The target was the cell division protein FtsJ.

Target sequence: MIHLYLDDFRHCPEGFMLARTAEECIVLLQSGEIGMLSLDYDLGWNEPTGYEVASWIADSGRFPREIYLHTSSEAGRQQMYKRLSDALPTGVTLHGGPLTDEALKKALETGGDSSTASIANSEAAAGEG

Starting minibinder sequence: SARRAKIERIAERLRLLVEGFARASGLSEEEVVRRFAKAIAEYGLSEEYQEGMREEKRRSEARRRQ

In silico complex, binder last:
């Protein structure tokens, strides 16, 4: 299971793949099933914000299994949360804050065996083949 | 030259993403390139999506002021 961390500056947590721009993140979201996604809002000078990713997810319906918001921008956090919450499908968890210790632990464990319910549910949902 | 340097940075970034995604997913790099190419094409052909992004940006800025 792939976990994504959208940030232009911070260190990417272990077990996550780093996207540095909104476009990178959207390409990754379209290319495979994503477990956890953690969004920042501010992605640098003259770059689209994390809101562009949130809006794309909501418009496209291509949701990861769990979403976290790790921005220090309160206004950005509220904008992204509302956009995603308004379109949130059954089975997707939206968190209003950053990755918890529990989530970080789960991401570290994905390299061996994905025994958590969220990752197991992702595999069952992808069983269309 | 600045334009060329930007293109090279983007290409290098995409190469790193292909390698990372293949490693994390277990897919071959060839399959990852195929998926990325499709995703980029779909994103670039979405004229309505691009207009929606510009409109949302304007609305977002207006809401922030209010």
């Amino acid at each position: 299971m792939i976990h994504l961390y959208l940030d232009d500056f911070r260190h990417c947590p272990e077990g996550f793949m780093l996207a540095r721009t909104a476009e990178e993140c959207i390409v990754l979201l379209q290319s495979g099933e994503i477990g956890m996604l953690s969004l920042d809002y501010d992605l640098g000078w003259n770059e689209p914000t994390g809101y562009e990713v949130a809006s794309w997810i909501a418009d496209s319906g291509r949701f990861p299994r769990e979403i976290y918001l790790h921005t220090s921008s309160e206004a950005g956090r509220q904008q992204m949360y509302k956009r995603l919450s308004d379109a949130l499908p059954t089975g997707v968890t939206l968190h209003g804050g950053p990755l918890t210790d529990e989530a970080l632990k789960k991401a570290l464990e994905t390299g061996g065996d994905s025994s958590t319910a969220s990752i197991a549910n992702s595999e069952a949902a992808a069983g269309e083949g | 030259s600045a334009r060329r340097a930007k293109i090279e940075r983007i290409a290098e970034r995409l190469r790193l993403l292909v390698e990372g995604f293949a490693r994390a997913s277990g897919l071959s790099e060839e399959e990852v390139v195929r998926r990325f190419a499709k995703a980029i094409a779909e994103y670039g052909l979405s004229e309505e999506y691009q207009e929606g992004m510009r409109e949302e940006k304007r609305r977002s800025e207006a809401r922030r002021r209010q």

All structures and binding outcomes described here were predicted by computation, and none was measured.

The first mutant changed the binder's phenylalanine 21 to asparagine. In helix 1, Phe21 had rested against the target's Ile2, Met17, Leu28 and Ser31. The model indicated greatly impaired binding, and the starting design was retained. No reliable bound arrangement emerged, probably because a small polar amide could not replace an aromatic ring on this largely hydrophobic patch.

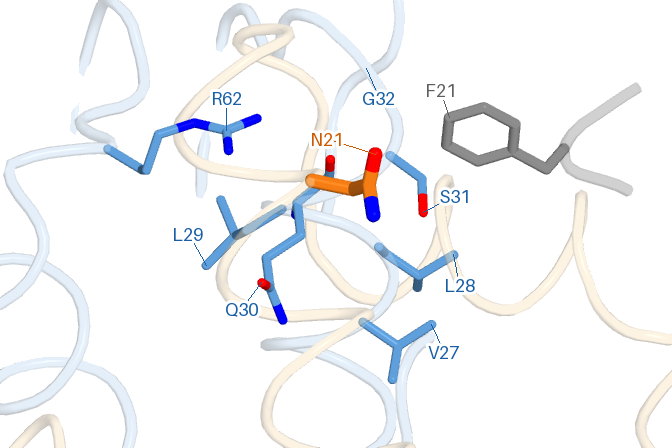
Phenylalanine 21 to asparagine, overlaid on the earlier pose near target Leu28 and Ser31, with the old side chain gray, the new one orange and target residues blue. Throughout, dashed lines are the polar contacts of just the one model drawn; the discussion ignores those that don't recur across predictions.

Next came tyrosine 49 to phenylalanine in helix 3, where the tyrosine had only grazed target Glu52. This mutant was predicted to bind better and became the best design so far. Phe49 lay against target Glu23, Glu24 and Val27, while in the binder's loop Leu45 gained contact with Glu23 and Ser46 hydrogen-bonded to it. Losing the hydroxyl may have let the ring settle beside Val27 and draw the loop in.

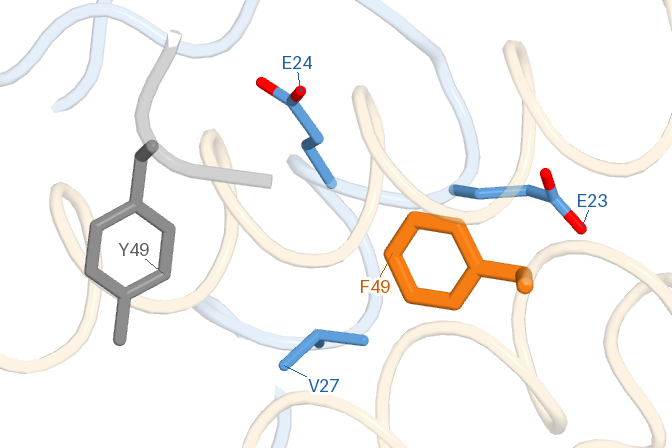
Tyrosine 49 to phenylalanine, with the old binder overlaid on the new pose, beside target Glu23, Glu24 and Val27.

A double mutant combined arginine 13 to glutamate with phenylalanine 49 to asparagine. Arg13, in helix 1, had lain against target Arg20 and formed a salt bridge with Glu24; Phe49 had covered Glu23, Glu24 and Val27. With both swaps in place, predicted engagement fell far below that of the best design so far, and neither was kept. The binder could not be placed with confidence. Repulsion from Glu24 and loss of the ring were both plausible causes.

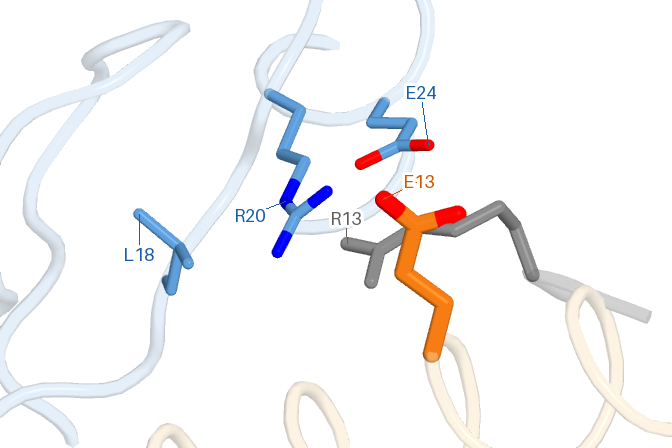
Arginine 13 to glutamate, overlaid on the earlier pose near target Leu18, Arg20 and Glu24.

In helix 2, arginine 35 to serine was paired with isoleucine 40 to valine. Arg35 had touched target Ser31 and hydrogen-bonded to its backbone, and Ile40 had leaned on target Val27. Modelling gave improved binding, and both swaps were carried forward. Ser35 hydrogen-bonded to Ser31, while Val40 scarcely reached Val27. Smaller side chains may have eased the fit, but the contacts did not clearly explain the gain or assign it to either swap.

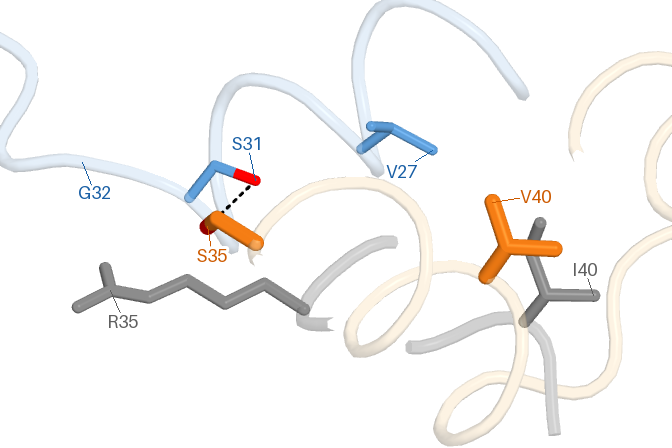
Arginine 35 to serine and isoleucine 40 to valine, with target Val27, Ser31 and Gly32.

Another mutant changed phenylalanine 21 to leucine. The ring by then touched target Gly32 as well as Ile2, Met17, Leu28 and Ser31. This mutant was expected to bind far worse and was dropped. It yielded no dependable complex, suggesting that hydrophobicity alone was insufficient and that the patch needed the ring's size or flat shape.

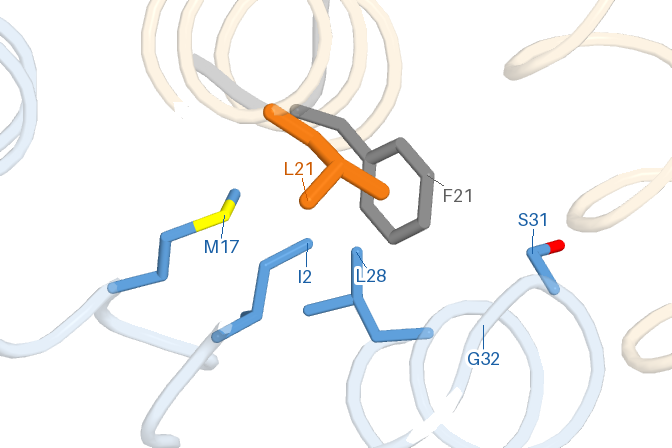
Phenylalanine 21 to leucine, overlaid on the earlier pose among target Ile2, Met17, Leu28, Ser31 and Gly32.

Glutamate 19 to methionine was then combined with phenylalanine 36 to leucine. Glu19, in helix 1, had made no consistent contact, whereas Phe36, in helix 2, had pressed against target Val27, Leu28 and Ser31. With this pair, modelled engagement was far poorer, and both swaps were discarded. The binder's placement became uncertain. Loss of the ring seemed the likelier cause, although neither swap was tested alone.

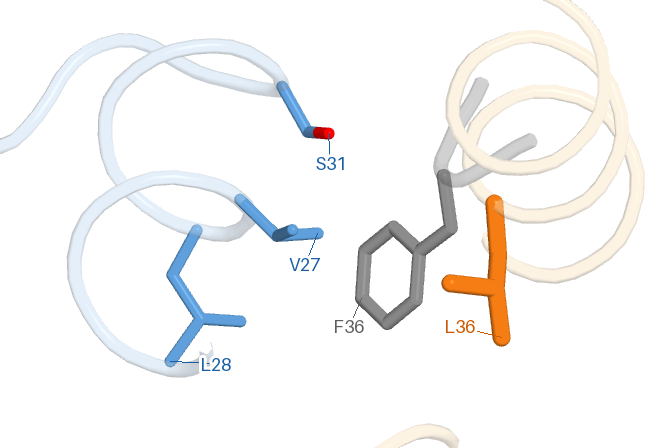
Phenylalanine 36 to leucine, overlaid on the earlier pose near target Val27, Leu28 and Ser31.

The following swap was tyrosine 43 to asparagine in helix 2, where the ring had met target Ile26 and Trp56. The prediction was improved binding, making this the best design so far. Asn43 preserved both contacts and added hydrogen bonds to target Gln30 and Trp56. Its compact amide, able to donate and accept, probably suited these polar groups better.

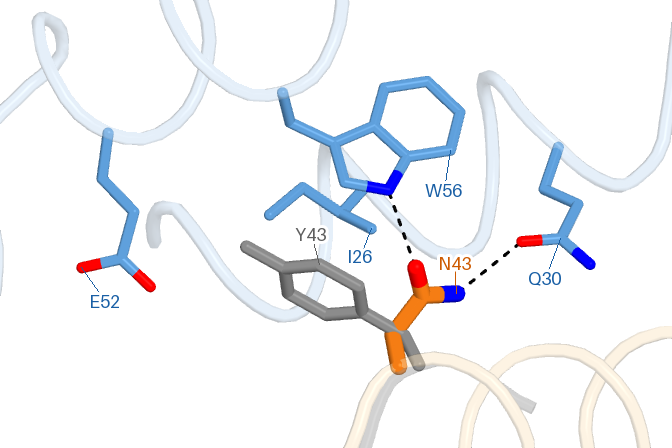
Tyrosine 43 to asparagine, with target Ile26, Gln30 and Trp56.

Arginine 9 to tyrosine altered a helix 1 position with no regular partner on the target. The mutant was computed to bind about as well as the best design so far and was not adopted. Tyr9 brushed target Arg20, and binder Leu17 gained contact with target Leu28, but these additions were apparently too marginal to matter.

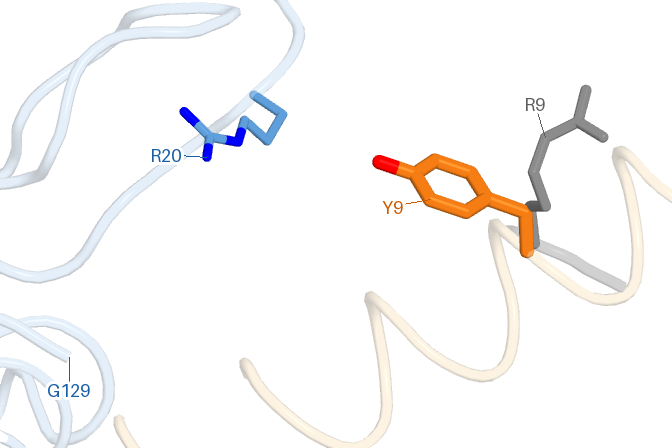
Arginine 9 to tyrosine, with target Arg20 and Gly129.

Arginine 23 to histidine, in helix 1, came together with leucine 45 to lysine, in the loop. Arg23 had touched target Asp113, and Leu45 target Glu23. With both in place, predicted engagement was worse, so neither was retained. His23 met target Asp113 and Thr116, Lys45 left Glu23 for a salt bridge with target Glu52, and binder Leu17 reached target Leu28. Losing the contact with Glu23 may have outweighed these additions, though the histidine could also have contributed.

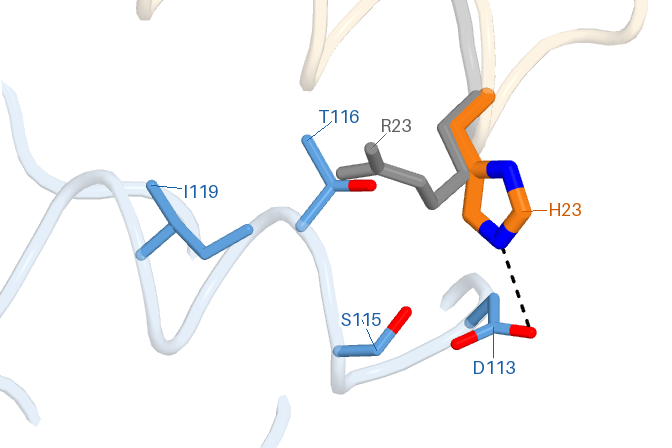
Arginine 23 to histidine, with target Asp113 and Thr116.

Leucine 16 to glutamate put a charge at a helix 1 site that had lacked any lasting target contact. The model showed essentially unaltered binding, and leucine stayed. Glu16 found no partner either, which probably explained the tolerance.

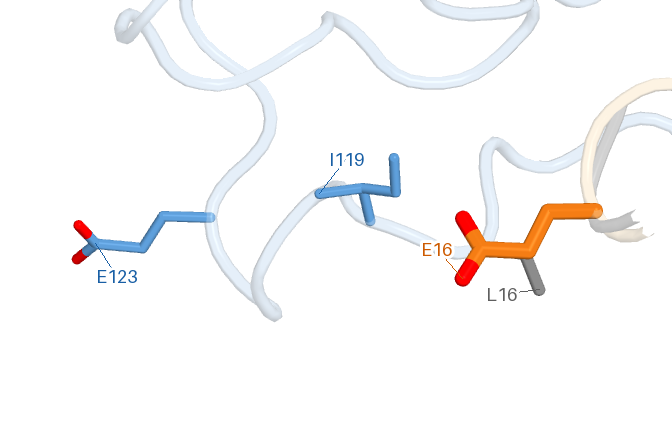
Leucine 16 to glutamate, with target Ile119 and Glu123.

The same unengaged site was also changed from leucine 16 to isoleucine. This mutant was predicted to bind about the same and was set aside. Ile16 reached target Ile119, a hydrophobic contact that seemed to add little.

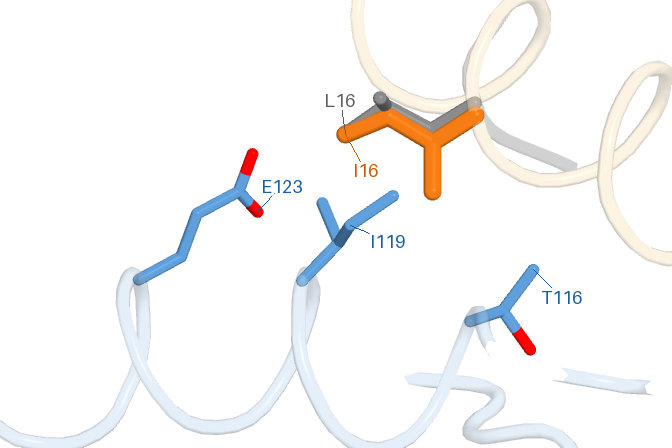
Leucine 16 to isoleucine, with target Thr116, Ile119 and Glu123.

Arginine 23 to leucine removed the charged side chain lying against target Asp113. With leucine there, modelled engagement roughly matched the best design so far, which stood unchanged. Leu23 held no stable contact, implying that the link to Asp113 was dispensable.

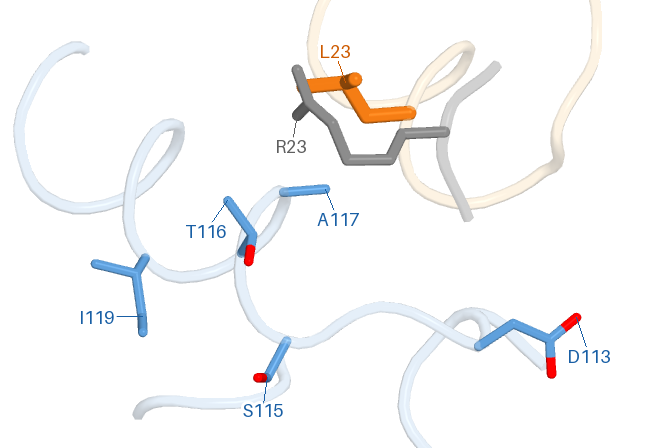
Arginine 23 to leucine, with target Asp113, Ser115 and Thr116.

Arginine 13 to histidine followed. Besides its salt bridge to target Glu24, the arginine had hydrogen-bonded to the backbone of target Leu18 and sat against the like-charged Arg20. Computed binding was little changed, and arginine remained. His13 hydrogen-bonded to Glu24, and binder Leu17 gained contact with target Leu28. Relief of repulsion from Arg20 may have offset the lost interactions.

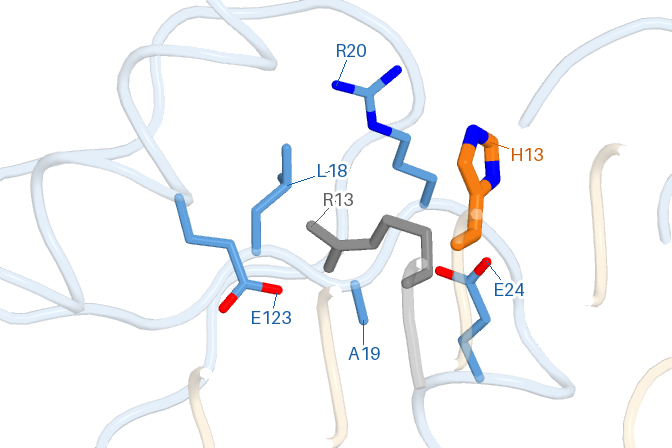
Arginine 13 to histidine, with target Leu18, Arg20 and Glu24.

Valine 40 to lysine replaced a helix 2 residue that had just skimmed target Val27. This mutant was expected to bind worse and was rejected. Lys40 had no settled partner, although binder Leu17 again reached target Leu28. A long, charged side chain was perhaps poorly accommodated beside the hydrophobic Val27.

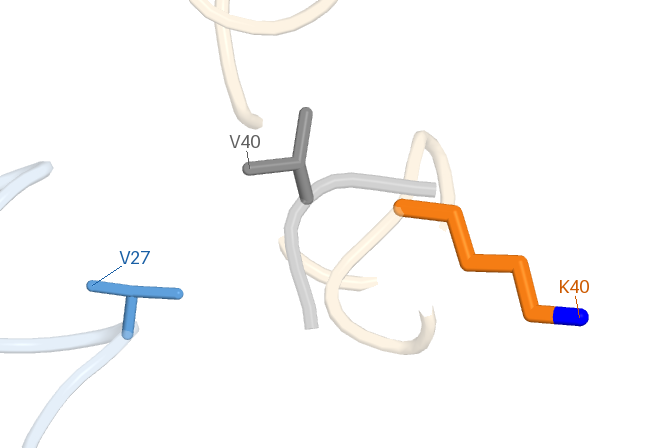
Valine 40 to lysine, with target Val27.

Serine 35 to aspartate exchanged the residue that had hydrogen-bonded to target Ser31. With aspartate in place, the target was predicted to be engaged about equally well, and serine was kept. Asp35 made only glancing contact with Ser31, so the hydrogen bond appeared to be worth little.

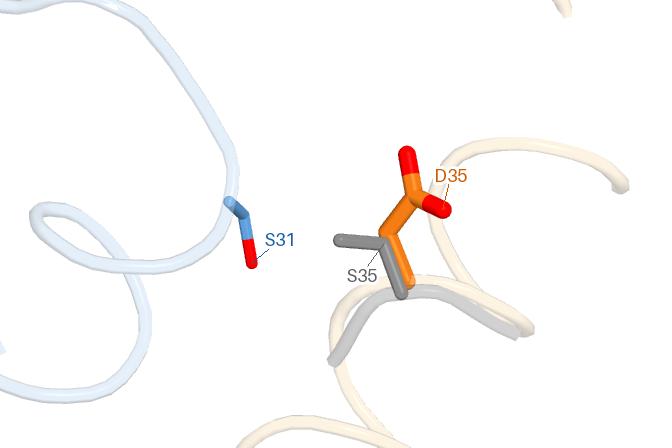
Serine 35 to aspartate, with target Ser31.

Lysine 6 to arginine, in helix 1, accompanied the reversal of serine 35 to arginine. Lys6 had lightly touched target Glu47, and Ser35 had bonded to target Ser31. The model returned much the same binding, and neither swap was adopted. Arg6 had no persistent contact, Arg35 regained the backbone bond to Ser31, and binder Phe21 lost touch with target Gly32. This hinted, without proof, that the earlier paired gain owed more to Val40 than to Ser35.

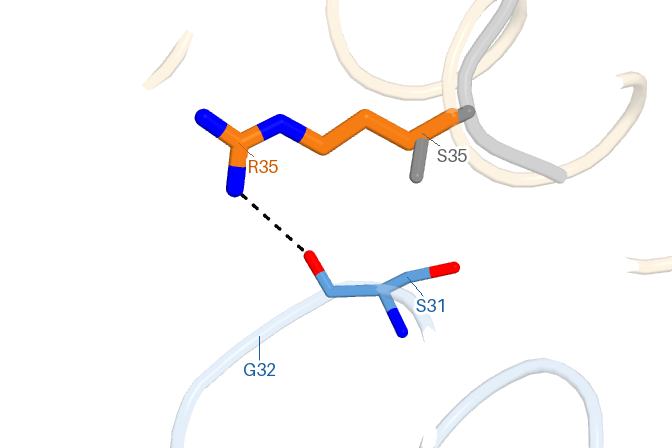
Serine 35 to arginine, with target Ser31 and Gly32.

Arginine 23 to lysine conserved the charge of the residue touching target Asp113. The mutant was predicted to bind about as well as the best design so far and was not taken up. Lys23 merely grazed target Ser115, again suggesting a peripheral position.

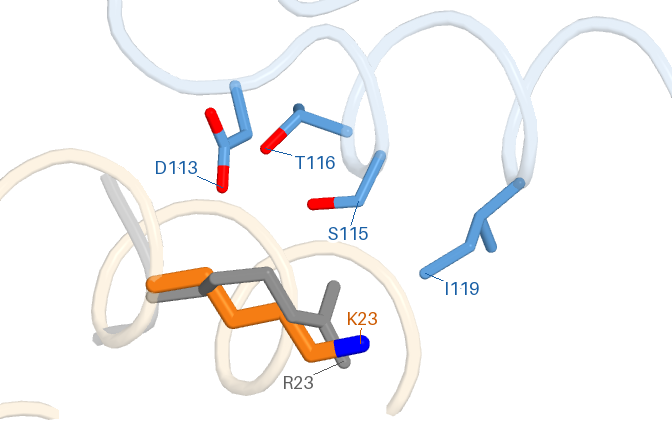
Arginine 23 to lysine, with target Asp113, Ser115 and Thr116.

The best design overall carried arginine 35 to serine, isoleucine 40 to valine, tyrosine 43 to asparagine and tyrosine 49 to phenylalanine. It was predicted to bind far better than the start, with a confidently modelled interface.

Final sequence: SARRAKIERIAERLRLLVEGFARASGLSEEEVVRSFAKAVAENGLSEEFQEGMREEKRRSEARRRQ

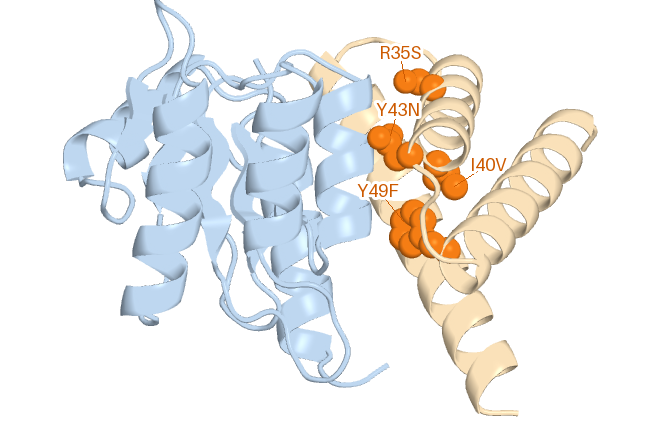
The final complex, with the target pale blue, the binder pale orange and side chains differing from the start as orange spheres.

The predictions favored a binder that covered the target's hydrophobic surface around Ile2, Met17, Val27 and Leu28 with phenylalanines at positions 21, 36 and 49. Leucine could not substitute at 21, and phenylalanine surpassed tyrosine at 49, while the evidence at 36 came from a double mutant. Around this core they favored a small amide at 43 bonding to target Gln30 and Trp56, a small nonpolar residue at 40, and Leu45 and Ser46 against target Glu23. Position 13 accepted arginine or histidine as a partner for target Glu24, and positions 9, 16, 23 and 35 tolerated the single swaps tried. The predictions argued against shrinking the aromatic core or placing lysine at 40 and, less certainly because the swaps came in pairs, against glutamate at 13 or lysine at 45.